Interviewer: The target is a CENP-V/GFA domain-containing protein from Pseudomonadota, with this sequence: MEARCQCGQLSARLPGPSAVVIACHCSDCQRRSGAPFGVLAYYPEDRVGITGEATRYVRPTATGGTFETFFCPRCGSTVYARAGKHPTSIGIAVGAICDPTYPAPVRSVWEQSRHDWVVIPEPAQHFPQGRS
The starting antibody's heavy and light variable chains, each numbered straight along its own sequence: VH: EVKLVESGGGLVKLGGSLKLSCAASGFKFIHYFMSWVRQTPEKRLELVAAIYPGGNYSYYPDTVKGLFTISRDNAKNTLYLQMSRLKSEDTALYYCTRGDFDIEYGLYIDYWGQGTSVTVSS VL: DIVLTQSTSSLSASLGDRVTITCRASQDIYGYLSWYQQRPDGTVKLLIYYASKLHSGVPSRFSGSGSGTDYSLTITNLEQEDIATYFCQQSYDEPPVTFGGGTKLEIK

In silico complex, binder last:
């Protein structure tokens, strides 16, 4: 299973689907994805093989720590991210997997910023903010 | 309180079929991973099937792939295991299990049922 | 598949003792290891997940430790209700998960 940028030079080899698929509606995830919400699938970092060149963007988070976004410098697609508070996990952009059979989100977080016309299906557990 | 109650076990002949059920209560069933774990007469535990909350993705080890089918009815809060072409090595106590998950901790089994016994006889 | 080995299949101890049960993985599992208690009546409960996290409602006399390939469950101040078989389970390769062979604990 592979996640890749539009041009293909930045890619991630994955062992299969993740159990931890999160839809996030916070403003940073909206701006990062360029869509009304972002979807990341989380893997143990050591199970993911990164190939190619990425540009790293670092921001602080509201809860402290950092959030790192990695995107292709050639085509601009975000492929993966890291949260400083989860140092052993890597988040893979589900759009970069580009597989319509990939498992649906199991959680939908920061729904207080969710666009009214966006519906995440019921199997996902819904939260106004992060899971707390 | 979380409750998982298995049923449908019993005596079945080699090559036969059996469908197990697990009634879930005390939690929002639709939000959790569910699985079947069996314990052999030698007391060894093994996962035989797992299913995602939406029911549209399932996992099977090679030993039962193509023979067992896990399914869930989220409206009835019920998990199923359809077993076919049963072999003597499928004789076991079958547990229904619930999986919870976290970004940091991954997927882990947090509750087990009492088990239902399946005996495959020649 | 990741193989988990519990080298001790049976262990006897006295009430009030401290016991340690070990589990070795065939490869690094990065702390993705759980411990389960199976009582003689067949009841199974989660004790520890992610190597050292105590599950809700589990007495604090239970603790887990380890990293890499080597993990352990420690029970302090052993009580009669602790008569059970203890299984380790890895969830690093999800799925499949795999289980250790179990360690049966008896009280003298």
């Amino acid at each position: 299973m592979e996640a890749r940028c539009q041009c293909g030079q930045l890619s991630a080899r994955l062992p299969g689907p993740s159990a931890v698929v999160i839809a996030c509606h916070c403003s940073d995830c909206q701006r990062r994805s360029g869509a009304p919400f972002g979807v990341l699938a989380y893997y143990p970092e050591d199970r993911v093989g990164i190939t190619g060149e990425a540009t790293r963007y670092v921001r602080p988070t509201a809860t402290g720590g950092t959030f790192e976004t990695f995107f292709c410098p050639r085509c601009g697609s975000t492929v993966y991210a890291r949260a400083g508070k989860h140092p052993t996990s890597i988040g893979i952009a589900v759009g970069a997997i580009c597989d319509p059979t990939y498992p649906a989100p199991v959680r939908s977080v920061w729904e207080q910023s969710r666009h009214d016309w966006v519906v995440i299906p019921e199997p996902a557990q819904h939260f106004p903010q992060g899971r707390s | 309180e979380v409750k998982l109650v298995e049923s449908g076990g019993g005596l079945v002949k080699l090559g036969g079929s059996l469908k197990l059920s697990c009634a879930a209560s005390g939690f929002k069933f639709i939000h959790y991973f569910m699985s079947w774990v069996r314990q052999t007469p030698e007391k060894r535990l093994e996962l035989v099937a797992a299913i995602y909350p939406g029911g549209n993705y399932s996992y099977y080890p090679d030993t039962v792939k193509g023979l067992f089918t896990i399914s869930r009815d989220n409206a009835k809060n019920t998990l199923y295991l359809q077993m076919s072409r049963l072999k003597s090595e499928d004789t076991a106590l079958y547990y229904c299990t619930r999986g919870d998950f976290d970004i940091e901790y991954g997927l882990y089994i947090d509750y087990w049922g009492q088990g239902t016994s399946v005996t495959v006889s020649s | 598949d990741i193989v988990l080995t519990q080298s001790t299949s049976s262990l006897s101890a006295s009430l009030g003792d401290r016991v340690t049960i070990t589990c070795r993985a065939s490869q690094d599992i990065y702390g993705y290891l759980s411990w389960y208690q199976q009582r003689p009546d067949g009841t199974v409960k989660l004790l520890i997940y992610y190597a050292s996290k105590l599950h809700s409602g589990v007495p604090s006399r239970f603790s887990g430790s380890g990293s890499g390939t080597d993990y352990s469950l420690t029970i302090t101040n052993l009580e009669q209700e602790d008569i059970a078989t203890y299984f380790c389970q890895q969830s690093y390769d999800e799925p499949p998960v795999t289980f250790g062979g179990g360690t049966k604990l008896e009280i003298k």
The structures here are computed, and the outcomes are predicted changes in binding, not measurements. Trial 1 swaps D to E at position 100 and I to A at position 103 in the heavy chain, and Y to F at position 92 in the light. What happens?

Designer: Heavy D100 and I103 sit in CDR3. D100 forms a salt bridge with the target's R131, and I103 packs against I22, Y42 and H86. Light Y92, also in a CDR3, packs on the target's P44 and R47 and makes a backbone hydrogen bond to R47. The predicted effect is strongly negative, so the working design, here still the starting one, stays as it is. The model finds no reliable pose for the variant, so its contacts can't be read. One likely factor is that alanine is too small to replace isoleucine's greasy surface, though the trial can't separate the three swaps.

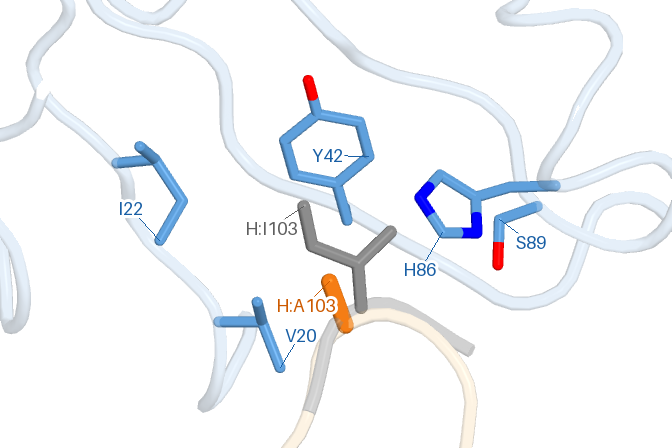
I to A at heavy position 103, laid onto the earlier pose, with the old side chain gray, the new one orange and the target's V20, I22, Y42, H86 and S89 blue. Throughout, dashed lines are the polar contacts of just the one model drawn; only those that persist from model to model count as bonds in the text.

Interviewer: Trial 2 takes D to N at heavy 100, L to F at heavy 107 and E to H at light 94.

Designer: Heavy D100 again starts from its salt bridge with the target's R131. Heavy L107 packs on the target's A19, while light E94 only grazes P17, S18, A19 and R47. Predicted binding is greatly reduced, and none of the swaps is kept. Again no dependable pose emerges. Asparagine has no charge to offer R131, which may be part of the loss.

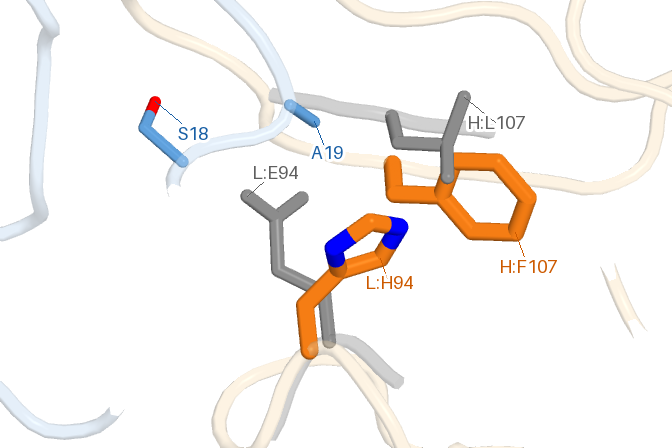
E to H at light position 94 and L to F at heavy position 107, with the target's S18 and A19.

Interviewer: Trial 3 has F to D at heavy 33, Y to S at light 30 and D to E at light 93.

Designer: Heavy F33, in CDR1, packs on the target's A19 and V106. Light Y30, also in a CDR1, lies against D46, and light D93 forms a salt bridge with R47. The trio is predicted to be highly deleterious, and the working design stands. The new contacts are unresolved. Aspartate at heavy 33 probably suits the greasy surface of A19 and V106 badly, but the other two swaps may share the blame.

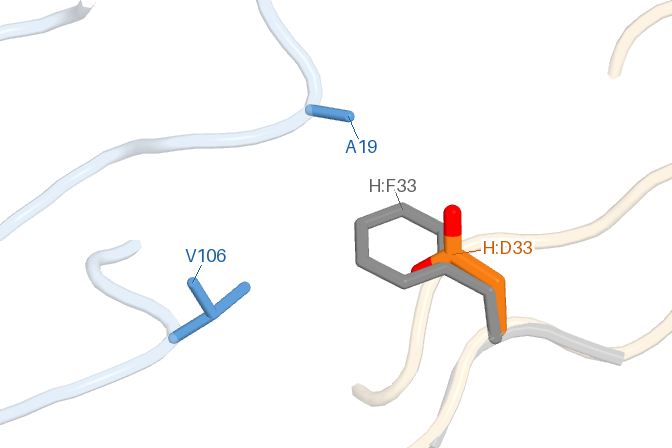
F to D at heavy position 33, laid onto the earlier pose, with the target's A19 and V106.

Interviewer: In trial 4, heavy H31 becomes A, heavy F101 becomes Y and light E94 becomes F.

Designer: Heavy H31 packs on the target's Q125. Heavy F101 packs on V20, V106 and R107, with a backbone hydrogen bond to R107. Light E94 makes only its grazing contacts. Predicted binding is essentially unchanged, so the swaps are not carried forward. This time the pose is clear. A31 still touches Q125; Y101 loses V20 but adds a backbone hydrogen bond to R131; F94 packs on A19. Elsewhere, heavy K28 gains a salt bridge with the target's E122, while heavy Y52 loses its hydrogen bond to the backbone of S18 and its packing on A19, and heavy F33 lets go of V106. Gains and losses plausibly cancel.

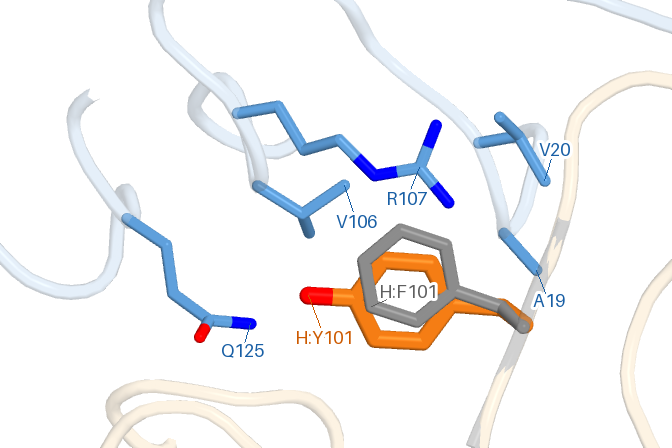
F to Y at heavy position 101, with the target's A19, V20, V106, R107 and Q125.

Interviewer: Trial 5 pairs I to K at heavy 30 and G to E at heavy 99 with P to V at light 95.

Designer: Heavy I30 packs on the target's E122 and P123. Heavy G99 and light P95 have no steady target contact. The predicted effect is strongly negative, and the working design is retained. The variant's placement is too uncertain to interpret. Lysine may give up greasy packing on P123, but the trial doesn't isolate it.

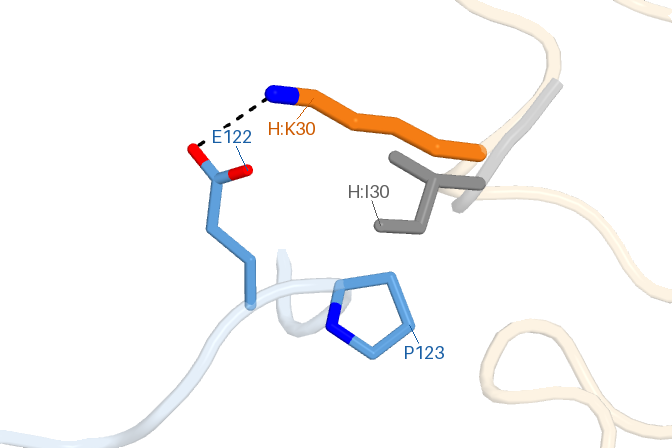
I to K at heavy position 30, with the target's E122 and P123.

Interviewer: Trial 6 is F to L at heavy 101, L to H at heavy 107 and D to N at light 93.

Designer: Those residues start with the contacts already described: F101 on the target's V20, V106 and R107, L107 on A19, and light D93 paired with R47. Predicted binding falls sharply, and the swaps are dropped. No trustworthy interface is modelled. Losing the negative charge opposite R47 is a plausible contributor.

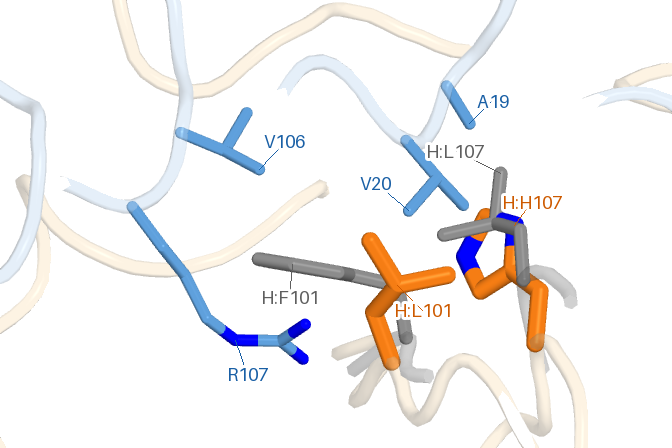
F to L at heavy position 101 and L to H at heavy position 107, with the target's A19, V20, V106 and R107.

Interviewer: Trial 7 stays in the heavy chain: H to F at 31, Y to W at 52 and Y to V at 57.

Designer: H31 packs on the target's Q125. In CDR2, Y52 packs on S18, A19 and P103 and its side chain hydrogen-bonds to the backbone of S18, while Y57 packs on P17 and P103. The combination is predicted to be highly deleterious, so nothing changes in the working design. The new contacts can't be assigned. Valine at 57 offers less surface to the two prolines than tyrosine does, which may matter.

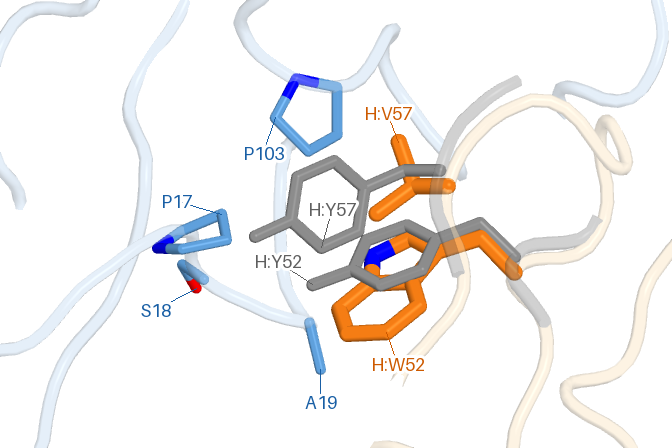
Y to W at heavy position 52 and Y to V at heavy position 57, with the target's P17, S18, A19 and P103.

Interviewer: Trial 8 has two heavy swaps, E to D at 104 and L to N at 107.

Designer: E104 packs on the target's H86, and L107 on A19. Predicted binding is reduced, plainly though not drastically, and the working design holds. The model doesn't commit to a pose. Aspartate is shorter than glutamate and may cover H86 less well; asparagine is also more polar than the leucine it replaces.

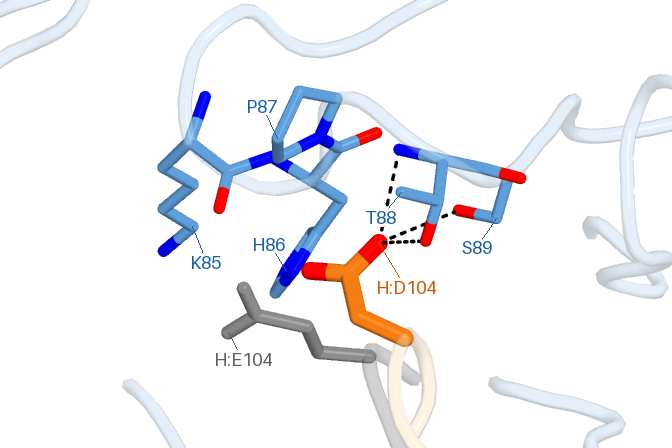
E to D at heavy position 104, with the target's K85, H86, P87, T88 and S89.

Interviewer: Trial 9 puts I at heavy 33 in place of F, and P at heavy 107 in place of L.

Designer: F33 rests on the target's A19 and V106, L107 on A19 alone. The predicted effect is strongly negative, and neither swap is kept. With no settled pose, the contacts stay unknown. Isoleucine is greasy but lacks phenylalanine's broad ring, a possible reason.

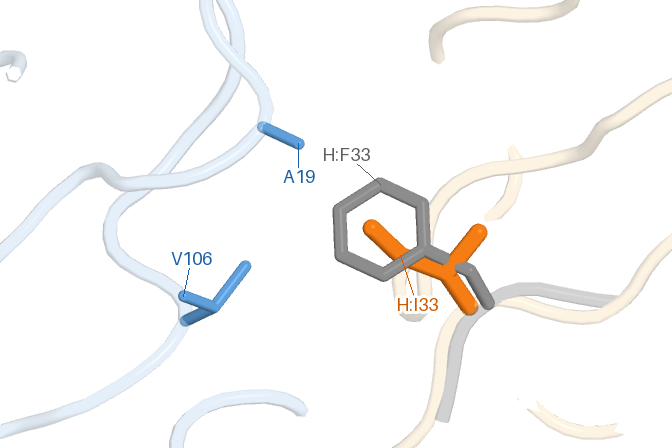
F to I at heavy position 33, with the target's A19 and V106.

Interviewer: Trial 10 changes F to M at heavy 33, F to Y at heavy 101 and Y to D at light 92.

Designer: Heavy F33 and F101 both pack on the target's V106, F33 also reaching A19 and F101 also reaching V20 and R107. Light Y92 packs on P44 and R47. Predicted binding is much reduced, and the working design is untouched. The interface can't be modelled with confidence. Methionine and aspartate each replace an aromatic ring, which may hurt. Tyrosine at 101 also appears in the neutral trial 4, so it is not an obvious culprit.

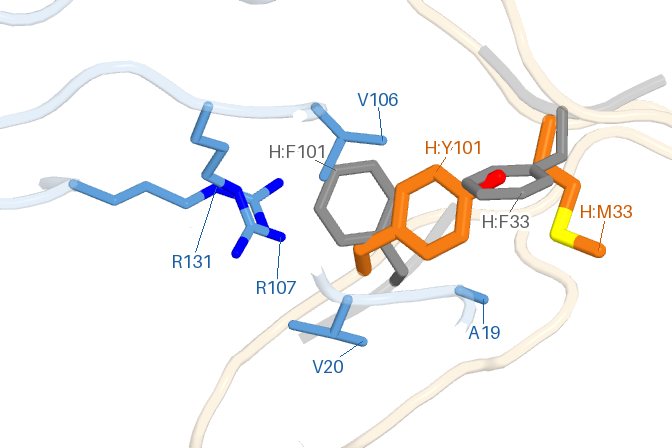
F to Y at heavy position 101 and F to M at heavy position 33, with the target's A19, V20, V106, R107 and R131.

Interviewer: Trial 11 is L to E at heavy 107 with E to I at light 94.

Designer: Heavy L107 packs on the target's A19; light E94 makes only slight contact nearby. The pair is predicted to be deleterious, by a clear margin, and is not adopted. Its pose is unresolved. A charged glutamate is probably a poor exchange for leucine against A19, though isoleucine's effect can't be separated.

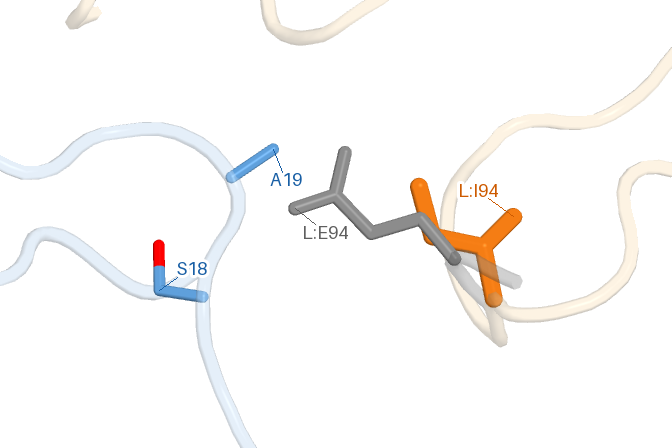
E to I at light position 94, with the target's S18 and A19.

Interviewer: In trial 12, heavy H31 becomes N and heavy I103 becomes Y.

Designer: H31 packs on the target's Q125, and I103 on I22, Y42 and H86. Predicted binding drops heavily, leaving the working design in place. No clear pose is available. Tyrosine is bulkier and more polar than isoleucine, so it may fit poorly among those residues.

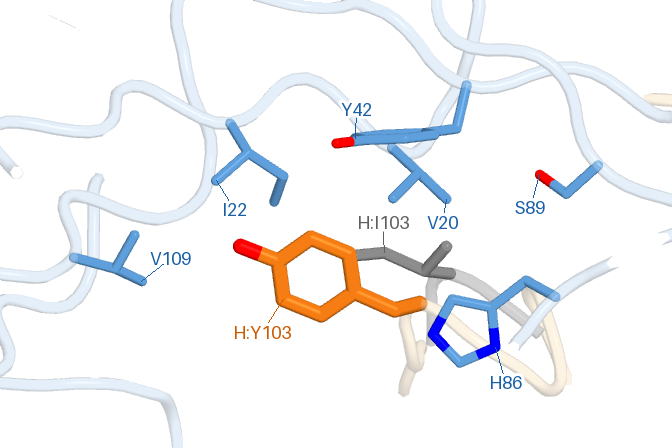
I to Y at heavy position 103, with the target's V20, I22, Y42, H86, S89 and V109.

Interviewer: Trial 13 swaps F to N at heavy 33 and Y to F at heavy 57.

Designer: F33 covers the target's A19 and V106, and Y57 covers P17 and P103. The predicted effect is strongly negative, and both original residues remain. The modelled placement is unreliable. Polar asparagine is a likely mismatch for A19 and V106, while the phenylalanine swap can't be judged alone.

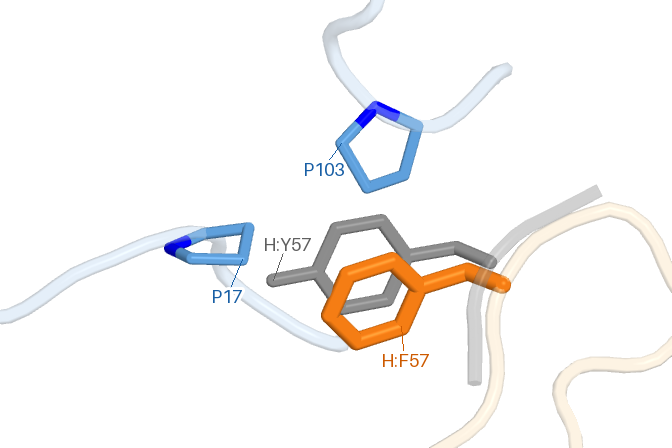
Y to F at heavy position 57, with the target's P17 and P103.

Interviewer: Trial 14 brings F to I at heavy 101, Y to W at heavy 108 and E to Q at light 94.

Designer: F101 packs on the target's V20, V106 and R107 and has its backbone hydrogen bond to R107. Y108 has no steady target contact, and light E94 only brushes the target. Predicted binding is greatly improved, so all three swaps enter the working design. I101 keeps every contact F101 had, and W108 still touches nothing on the target. Q94 now packs on A19 and hydrogen-bonds to its backbone. Glutamine's uncharged, polar side chain may suit that spot better, but no trial isolates it from its partners.

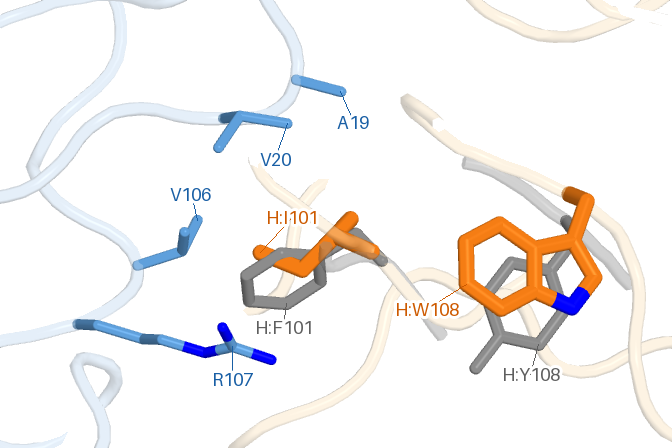
F to I at heavy position 101 and Y to W at heavy position 108, with the target's A19, V20, V106 and R107.

Interviewer: Trial 15 builds on that with Y to S at heavy 52, Y to V at light 92 and D to N at light 93.

Designer: Heavy Y52 packs on the target's S18, A19 and P103 and hydrogen-bonds to the backbone of S18. Light Y92 packs on P44 and R47, and light D93 holds R47 by a salt bridge. The trio is predicted to be deleterious, a plain loss, and the working design keeps its residues. S52 reaches nothing steadily, V92 keeps only R47, and N93 has a hydrogen bond to R47 instead of the salt bridge. Light Y30 gains packing on R47, but Q94 loses its hydrogen bond to A19. The smaller side chains at heavy 52 and light 92 probably cost contact.

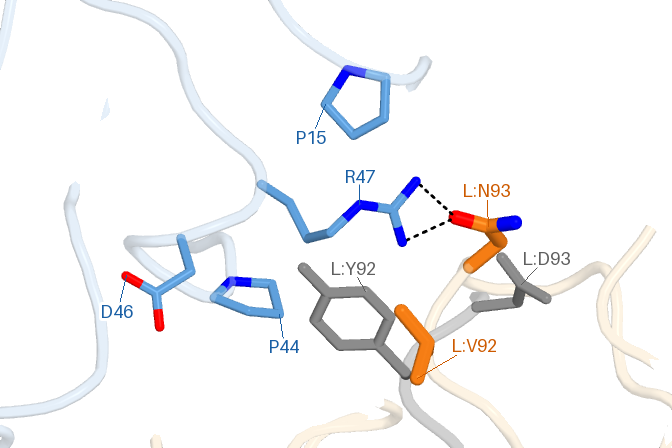
Y to V at light position 92 and D to N at light position 93, with the target's P15, P44, D46 and R47.

Interviewer: Trial 16 swaps E to I at heavy 104 and P to L at light 95.

Designer: Heavy E104 packs on the target's H86; light P95 has no steady contact. Predicted binding is improved, and both swaps join the working design. I104 still packs on H86, and L95 still has no steady contact. Heavy Y52 gains a hydrogen bond to the backbone of P17, heavy P53 packs on P123, and light Q27 hydrogen-bonds to R47. Against that, heavy I101 loses its backbone hydrogen bond to R107, and heavy I103 loses its packing on H86 and its backbone hydrogen bond to S89. The contacts are mixed and don't fully explain the gain.

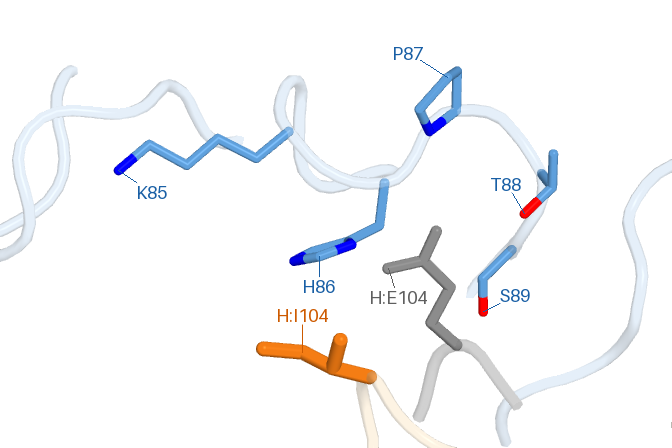
E to I at heavy position 104, with the target's K85, H86, P87, T88 and S89.

Interviewer: Which design ends up best overall?

Designer: The working design after trial 16, predicted to bind far better than the start. It carries I101, I104 and W108 in the heavy chain, and Q94 and L95 in the light: VH: EVKLVESGGGLVKLGGSLKLSCAASGFKFIHYFMSWVRQTPEKRLELVAAIYPGGNYSYYPDTVKGLFTISRDNAKNTLYLQMSRLKSEDTALYYCTRGDIDIIYGLWIDYWGQGTSVTVSS VL: DIVLTQSTSSLSASLGDRVTITCRASQDIYGYLSWYQQRPDGTVKLLIYYASKLHSGVPSRFSGSGSGTDYSLTITNLEQEDIATYFCQQSYDQLPVTFGGGTKLEIK

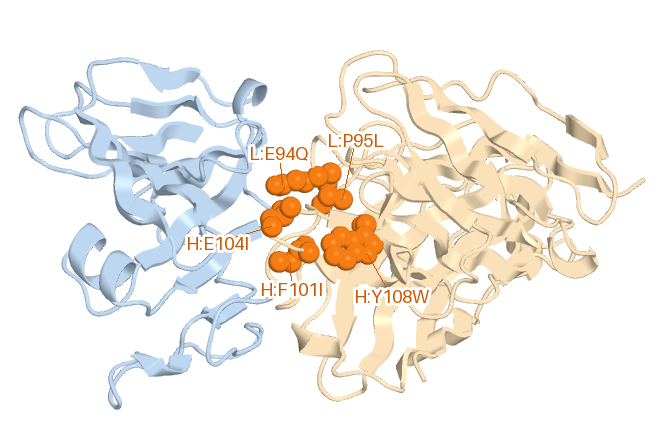
The whole final complex, with the target pale blue, the binder pale orange and the side chains that differ from the start shown as orange spheres.

Interviewer: So what does this target want from a binder?

Designer: The predictions favor greasy and aromatic side chains in the heavy chain, flanked by acids that meet the target's arginines. Heavy F33 covers A19 and V106, and all four replacements tried there sit in losing trials. Heavy Y52 and Y57 cover the stretch around P17 to A19 and P103; keeping both tyrosines is the safer choice. At heavy 103, isoleucine is favored over the smaller alanine and the bulkier tyrosine.

Heavy D100 faces R107 and R131, and light D93 faces R47. Swaps to asparagine lose the charge, yet glutamate also appears only in losing trials, so charge alone may not be enough. Light Y92 is best left as tyrosine, and heavy L107 as leucine.

Some positions have more room. Heavy 101 accepts isoleucine in a winning trio and tyrosine in a neutral one, heavy 104 takes isoleucine against H86, and light 94 does well as glutamine. What to avoid is charge or strong polarity on the greasy patch at A19 and V106, and trimming the large side chains that cover the target. Every trial combines swaps, so these remain leanings, not proven single effects.